The target was the magnesium transporter MgtE intracellular domain-containing protein, or possibly one domain of it. The site was a mostly helical surface mixing acidic and hydrophobic side chains, together with a loop near the N-terminus.

Target sequence: MSGRYGNGSDPLAAISTSPEVLATLRLHLRTIEQSADTLQVHLASERAQGFVEALEVLKVLKPAELESLYLIMDDAAQARVTALLL

Starting antibody Fv: VH: EVQLVESGGGLVQPGGSLRLSCATSGYNIILAKMHWMRQAPGKGLEWVAGINPYSGRASHNQRFMDRFTISVDKSTSTAYMQMNSLRAEDTAVYYCARGNIPEIGGRNIRFEVWGQGTLVTVSS VL: DIQMTQSPSSLSASVGDRVTITCRASQDIDDDLNWYQQKPGKAPKLLIYYADKLESGVPSRFSGSGSGTDYTLTISSLQPEDFATYYCQQGFDHPLTFGQGTKVEIK

Co-folded model of the target and the binder:
Amino acid sequence: MSGRYGNGSDPLAAISTSPEVLATLRLHLRTIEQSADTLQVHLASERAQGFVEALEVLKVLKPAELESLYLIMDDAAQARVTALLL
Amino acid sequence: EVQLVESGGGLVQPGGSLRLSCATSGYNIILAKMHWMRQAPGKGLEWVAGINPYSGRASHNQRFMDRFTISVDKSTSTAYMQMNSLRAEDTAVYYCARGNIPEIGGRNIRFEVWGQGTLVTVSS
Amino acid sequence: DIQMTQSPSSLSASVGDRVTITCRASQDIDDDLNWYQQKPGKAPKLLIYYADKLESGVPSRFSGSGSGTDYTLTISSLQPEDFATYYCQQGFDHPLTFGQGTKVEIK
């Protein structure tokens, strides 16, 4: 298990929503972070983006927050790919 | 050594278009985001757009209303910015910059390596 | 958008002075604050990231501090090569935004 997230740098800090939505977003991030290879990163990222698309369709969050979520998931995927390639 | 070199700036009439290039060397382009900033003469810095070269996902400053589109060609390690419908207020030096490698659990986006800039002048 | 307001807009100081530049964000940015130096005719150069972390190769006379909405860049002993404009930038949320800049002139 990854030990420490950036406590002063939580990627979801700007997102205001229900605890259940936040918990699911964190689960998606963790799944991306723990992917064993680049195929699994791609699959986990696609699942995370699907969840964000559902939030968008249901208008749960503001457009700016949705854009941030897409970028947060994409950044996590890039970070994991980089770690796997290095 | 990591290097970024912008090109494609020049003089253009209002309503015209330019394509800026950012040639990269010294690192694998997919490891970090690429950004474009601009600086009008005597003014401050403004973020224009960024792109994840691995996924192709881009983000754009809505201030520019889709007139500027960032892209990347991984095979040539080059980022681009297509600028359309140019206006006098778009006159600026345009910089490309390599961002930090995204950190798991992190959010801080910073611009670690910058090119020299390319001047775009929009004059009627 | 997150607005970044720097203070002062400009200052003059002597070699050896302690210089302090402040930056205020319009909302809490969770320490996602970066500082850049830009000399005339040159590209900006990253100095400080995550509010207080010194970029590799940057002299130790530069330091950063702050949290929440209020951040500070300090130059402990100003040198002639520190004549430049300094920018803060929040890396917390899109669109990424810069302060308006602080011009530091050496007397």
């Amino acid at each position: 298990m990854s030990g420490r997230y950036g406590n002063g740098s939580d990627p979801l800090a700007a997102i205001s929503t229900s605890p259940e939505v936040l918990a699911t977003l964190r689960l998606h991030l963790r799944t991306i972070e723990q992917s064993a290879d680049t195929l699994q990163v791609h699959l986990a990222s696609e699942r995370a983006q699907g969840f964000v698309e559902a939030l968008e369709v249901l208008k749960v969050l503001k457009p700016a927050e949705l854009e941030s979520l897409y970028l947060i998931m994409d950044d996590a995927a890039q970070a994991r790919v980089t770690a796997l390639l290095l | 050594e990591v290097q970024l070199v912008e090109s494609g700036g020049g003089l253009v009439q209002p309503g015209g278009s330019l394509r800026l290039s950012c040639a990269t060397s010294g690192y694998n382009i997919i490891l970090a985001k690429m950004h474009w900033m601009r600086q009008a003469p005597g003014k401050g810095l403004e973020w224009v757009a960024g792109i994840n070269p691995y996924s192709g996902r881009a983000s754009h400053n809505q201030r520019f209303m889709d007139r500027f589109t960032i892209s990347v060609d991984k095979s040539t390690s080059t980022a681009y910015m297509q600028m359309n419908s140019l206006r006098a207020e778009d006159t600026a030096v345009y910089y490309c910059a390599r961002g930090n490698i995204p950190e798991i659990g992190g959010r801080n986006i910073r611009f670690e390596v910058w090119g020299q800039g390319t001047l775009v002048t929009v004059s009627s | 958008d997150i607005q970044m307001t720097q203070s002062p807009s400009s200052l003059s100081a002597s070699v050896g002075d302690r210089v302090t530049i402040t930056c205020r964000a319009s909302q809490d940015i969770d320490d996602d604050l970066n500082w850049y130096q830009q000399k005339p005719g040159k590209a900006p150069k990253l100095l400080i990231y995550y509010a207080d972390k010194l970029e590799s190769g940057v002299p130790s006379r530069f330091s950063g501090s702050g949290s929440g909405t209020d951040y500070t860049l300090t130059i402990s002993s100003l040198q002639p090569e520190d004549f430049a404009t300094y920018y803060c930038q929040q890396g917390f949320d899109h669109p990424l935004t810069f302060g308006q800049g602080t011009k530091v002139e050496i007397k």

All structures and binding outcomes here were predicted from modelled interfaces, not measured. H: and L: mark the binder's heavy and light chains, and unprefixed residues belong to the target. Numbering is sequential along each chain rather than by an antibody scheme.

In the starting design, CDR-H2 lay against the helix carrying L71, D74 and Q78, and H:K33 formed a salt bridge with D75. CDR-H3 and the light chain touched both that helix and the N-terminal loop.

## Trial 1: H:I101P

H:I101, in CDR-H3, only grazed T82. Given proline there, the binder was predicted to bind about as well as before, so the starting design stayed.

The proline made no consistent target contact. The pose shifted, bringing H:I30 against L85 while H:R57 and H:S59 left L71 and L:Y50 left S9. Isoleucine itself was apparently dispensable.

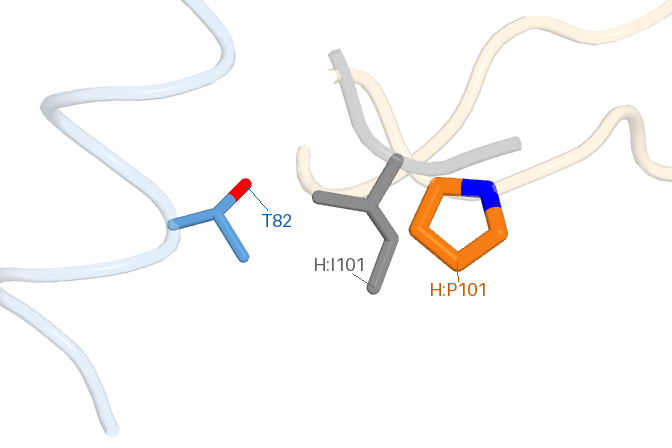
H:I101P beside T82, with the old side chain gray, the new one orange and the target's residues blue. In every panel, a dashed line is a polar contact in that particular model; some don't hold up in repeat predictions, and the text doesn't count them.

## Trial 2: H:P102Y

The next CDR-H3 residue, H:P102, rested against Q78 and A79. With tyrosine, the binder's predicted hold loosened greatly.

The variant could not be placed reliably on the target, leaving no new contacts to read. The large ring may not have fitted, or the loop may have needed proline's restricted backbone.

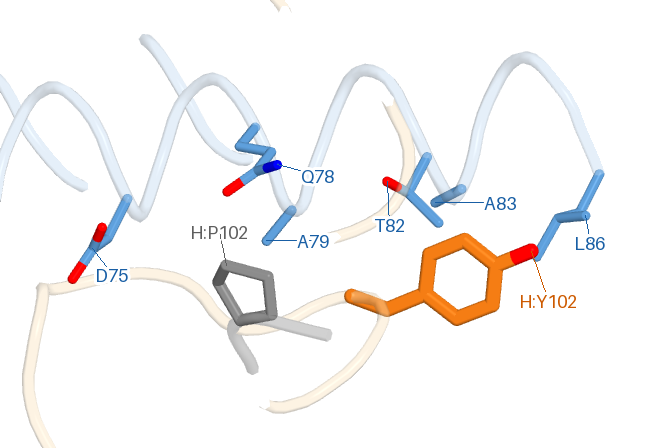
H:P102Y overlaid on the earlier pose, near Q78, A79 and T82.

## Trial 3: H:P102S

Serine replaced the same proline at Q78 and A79. Computed binding came out far weaker than for the best design so far.

Again, no trustworthy pose emerged. Since a small side chain also fared badly, bulk alone seemed a poorer explanation than the loss of proline's rigidity and compact packing.

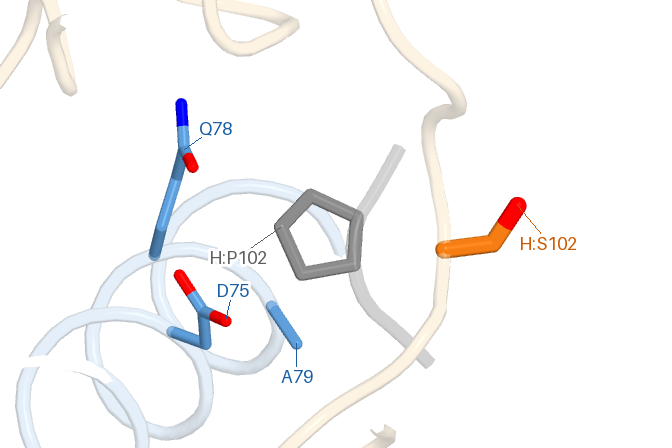
H:P102S overlaid on the earlier pose, near D75, Q78 and A79.

## Trial 4: H:I101S

H:I101, with its faint contact to T82, became serine. This variant was expected to bind far less avidly than the best design so far.

Its placement was uncertain. Because proline had been tolerated, the position may have needed a nonpolar or conformationally restricted residue to support the loop, and serine is neither.

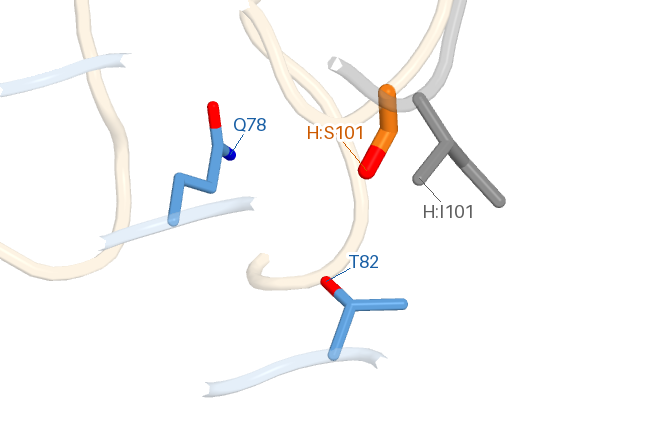
H:I101S overlaid on the earlier pose, near Q78 and T82.

## Trial 5: H:G105I

Isoleucine replaced H:G105, a CDR-H3 residue that brushed Y5, S9, P11 and E33. The prediction was for greatly weakened binding relative to the best design so far.

No dependable complex resulted. Glycine fits tight spaces and adopts backbone angles that a branched residue resists, and either property could have mattered here.

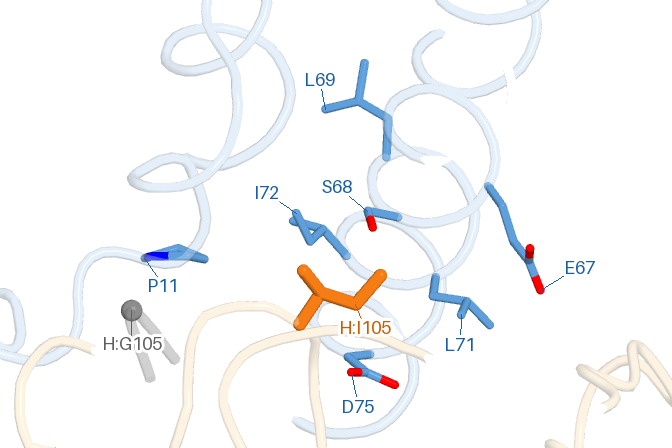
H:G105I overlaid on the earlier pose, near P11, S68, L71 and I72.

## Trial 6: H:N52H

In CDR-H2, H:N52 lay against D74 and Q78 and hydrogen-bonded to both. The expected effect of histidine on affinity was strongly detrimental.

The model gave no clear binding arrangement. Asparagine's compact amide can donate and accept hydrogen bonds at once, and a larger ring probably could not reproduce that geometry.

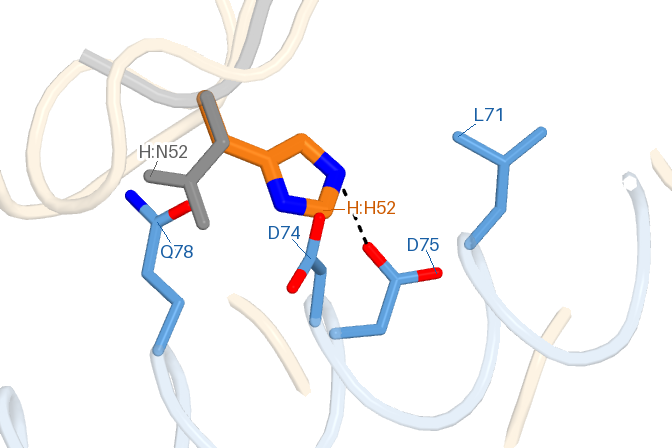
H:N52H with L71, D74, D75 and Q78.

## Trial 7: H:E103M

H:E103, in CDR-H3, made only marginal contact with A79. Given methionine, the binder was predicted to bind far worse.

No reliable pose was found, and the old contact did not explain so large a drop. The glutamate's charge or preference for water may have helped the loop keep its shape.

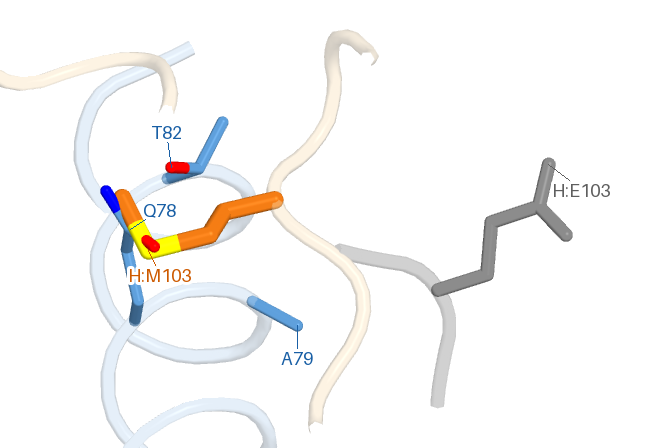
H:E103M overlaid on the earlier pose, near Q78, A79 and T82.

## Trial 8: L:P95R

L:P95, in CDR-L3, had no lasting contact with the target. With arginine, the modelled hold tightened greatly, and this became the best design so far, carrying L:P95R forward.

L:R95 formed a salt bridge with E67. Its neighbour L:H94 also gained packing and a hydrogen bond with E67, and H:I30 reached L85. The likely reason for the gain was that a long, positive side chain could reach an acid the binder had left unused.

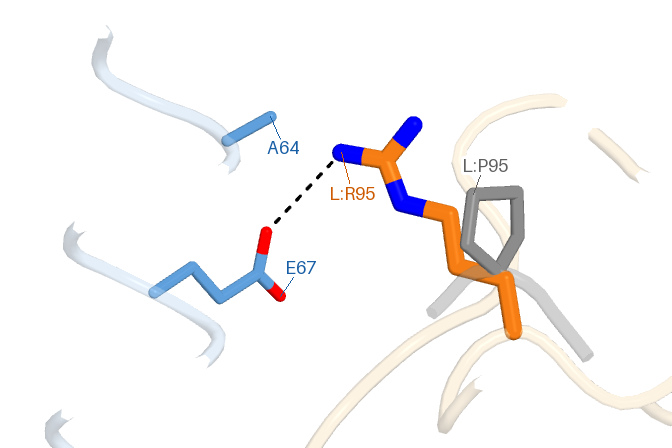
L:P95R with A64 and E67.

## Trial 9: H:P102I

On this new background, isoleucine replaced H:P102, the proline lying against Q78 and A79. Predicted binding came out far weaker than for the best design so far.

The variant had no well-defined pose. Aromatic, small polar and aliphatic replacements had now all fared badly, suggesting that proline's ring shape and backbone constraint mattered more than hydrophobicity.

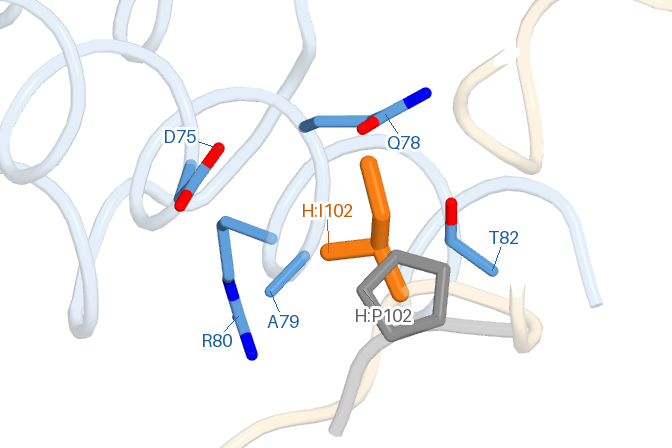
H:P102I overlaid on the earlier pose, near Q78, A79 and T82.

## Trial 10: H:R57S

H:R57, in CDR-H2, hydrogen-bonded to Q49 and stretched across Y70, L71 and D74. The serine variant was expected to bind far less avidly than the best design so far.

Its contacts could not be established. Serine was probably too short to supply either the packing or the bond to Q49, and it removed a positive charge beside acidic D74.

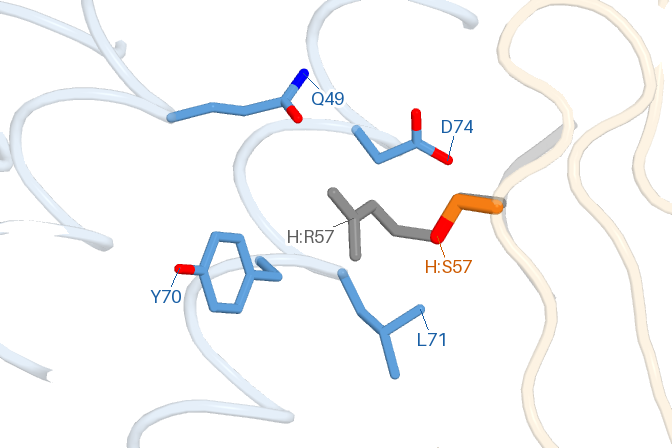
H:R57S overlaid on the earlier pose, near Q49, Y70, L71 and D74.

## Trial 11: H:Y54W

Tryptophan replaced H:Y54, a CDR-H2 residue that leaned on V81. The prediction was for greatly improved binding, so the replacement joined L:P95R in the best design so far.

H:W54 kept V81 and added V41, H42 and A77, spanning separate helical stretches. Elsewhere, H:R107 gained a backbone hydrogen bond to S9 and lost a bond to the D10 backbone. The broader indole ring probably covered this largely nonpolar patch more fully than tyrosine had.

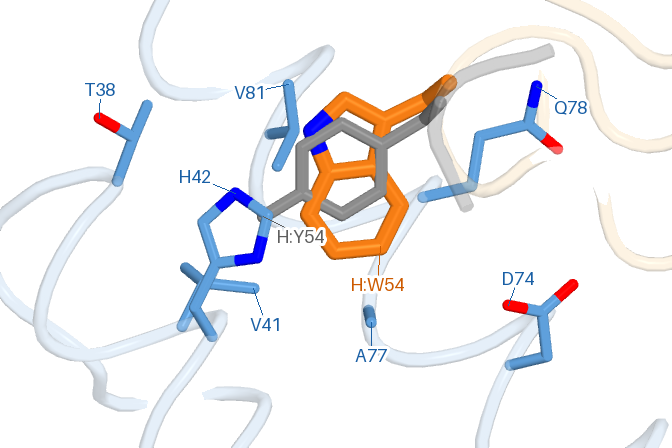
H:Y54W with V41, H42, A77 and V81.

## Trial 12: H:N52Y

H:N52 was nestled against D74 and Q78, hydrogen-bonding to both side chains and to the D74 backbone. The expected effect of tyrosine on affinity was severely detrimental.

H:Y52 pressed against D74, D75 and Q78 and hydrogen-bonded to D75, but the pose moved. The salt bridge from H:K33 to D75 disappeared, as did the bonds from H:S55 to D74 and H:R57 to Q49. New contacts from H:R57 to S45 and E46, and from H:L31 to L86, did not compensate. As with histidine, a ring seemed to fit this polar network poorly.

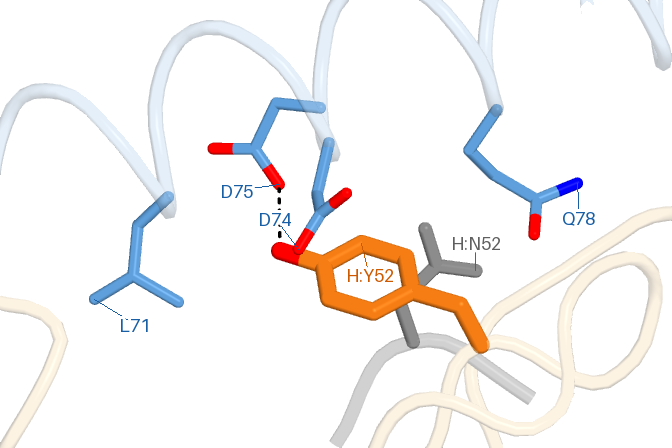
H:N52Y with L71, D74, D75 and Q78.

## Trial 13: H:E103L

H:E103 now lightly touched N7 and A79. Given leucine, the binder was predicted to bind far worse than the best design so far.

The leucine did settle against T82, A83 and L86, and L:H94 engaged D75. However, hydrogen bonds involving backbone were lost between H:I30 and Q78, H:N52 and D74, and H:R107 and S9. Taken with methionine, this suggested that a hydrophobic residue here disturbed how the loop sat, outweighing any added packing.

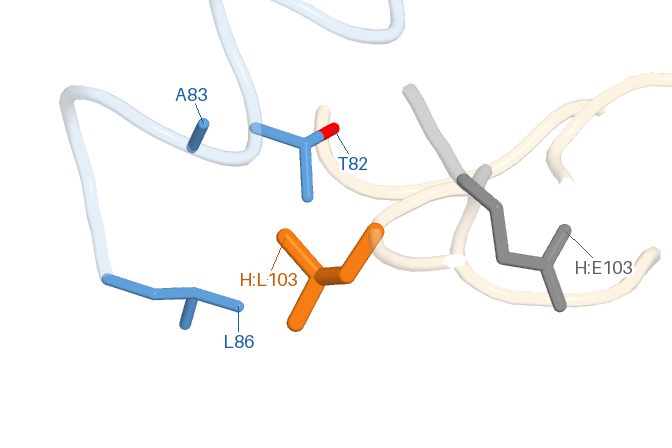
H:E103L near T82, A83 and L86, with the old binder overlaid on the new pose.

## Trial 14: H:R107M

In CDR-H3, H:R107 lay against P11 and hydrogen-bonded to S9 through its own backbone. With methionine, the predicted hold was essentially unchanged, and arginine stayed.

H:M107 preserved those contacts. Elsewhere, L:D32 engaged S9 and L:H94 traded S68 for D75, while H:N52 lost its bond to the D74 backbone. The position apparently worked through backbone and side-chain packing, with little need for charge.

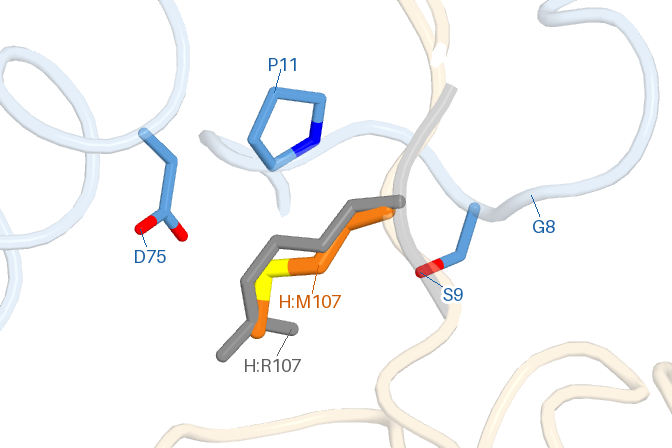
H:R107M with G8, S9, P11 and D75.

## Trial 15: H:P53T

H:P53, in CDR-H2, just skimmed Q78. With threonine, computed binding came out weaker than for the best design so far, and the replacement was dropped.

H:T53 hydrogen-bonded to Q78, and other gains included a salt bridge from H:R57 to D74. However, H:N52 lost a hydrogen bond to D74, and H:L31 lost its backbone bond to T82 and its packing against L85. Proline may have been holding the neighbouring residues in a better arrangement.

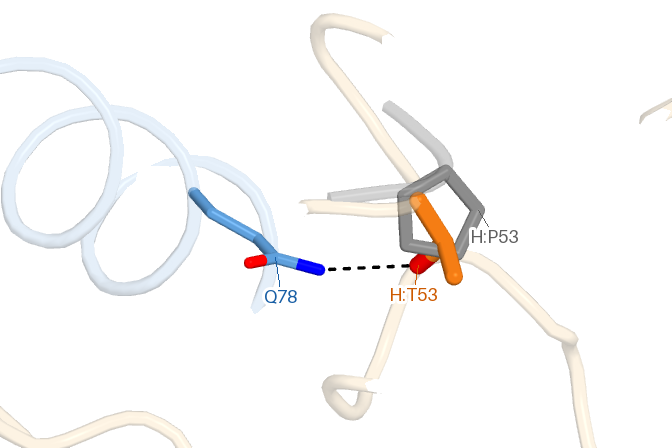
H:P53T with Q78.

## The final design and what the predictions favored

The overall best design carried L:P95R and H:Y54W. It was predicted to bind far better than the start, with a confidently modelled interface.

Final sequence: VH: EVQLVESGGGLVQPGGSLRLSCATSGYNIILAKMHWMRQAPGKGLEWVAGINPWSGRASHNQRFMDRFTISVDKSTSTAYMQMNSLRAEDTAVYYCARGNIPEIGGRNIRFEVWGQGTLVTVSS VL: DIQMTQSPSSLSASVGDRVTITCRASQDIDDDLNWYQQKPGKAPKLLIYYADKLESGVPSRFSGSGSGTDYTLTISSLQPEDFATYYCQQGFDHRLTFGQGTKVEIK

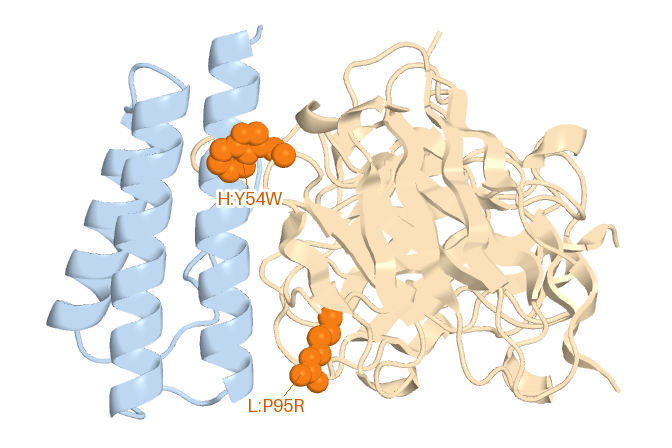
The whole final complex, with the target pale blue, the binder pale orange, and the L:P95R and H:Y54W side chains as orange spheres.

The predictions favored a binder that matched the acidic helix with positive and polar side chains: L:R95 at E67, H:K33 at D75, and the long H:R57 across Y70, L71 and D74. Compact H:N52 and H:S55 supplied hydrogen bonds at D74, with H:N52 also reaching Q78. Beside this polar centre, a broad aromatic, H:W54, suited the patch formed by V41, H42, A77 and V81. Hydrophobic H:I30 and H:L31 near L85, and L:F92 at A13 and A14, added packing, though they were never varied.

The predictions also favored keeping the residues likely to shape the loops, namely H:P53, H:P102 and H:G105. H:I101 tolerated proline but not serine, and H:R107 tolerated methionine against the N-terminal loop. The replacements to avoid were rings at H:N52, a short side chain at H:R57 and hydrophobic residues at H:E103, even where they made new contacts of their own.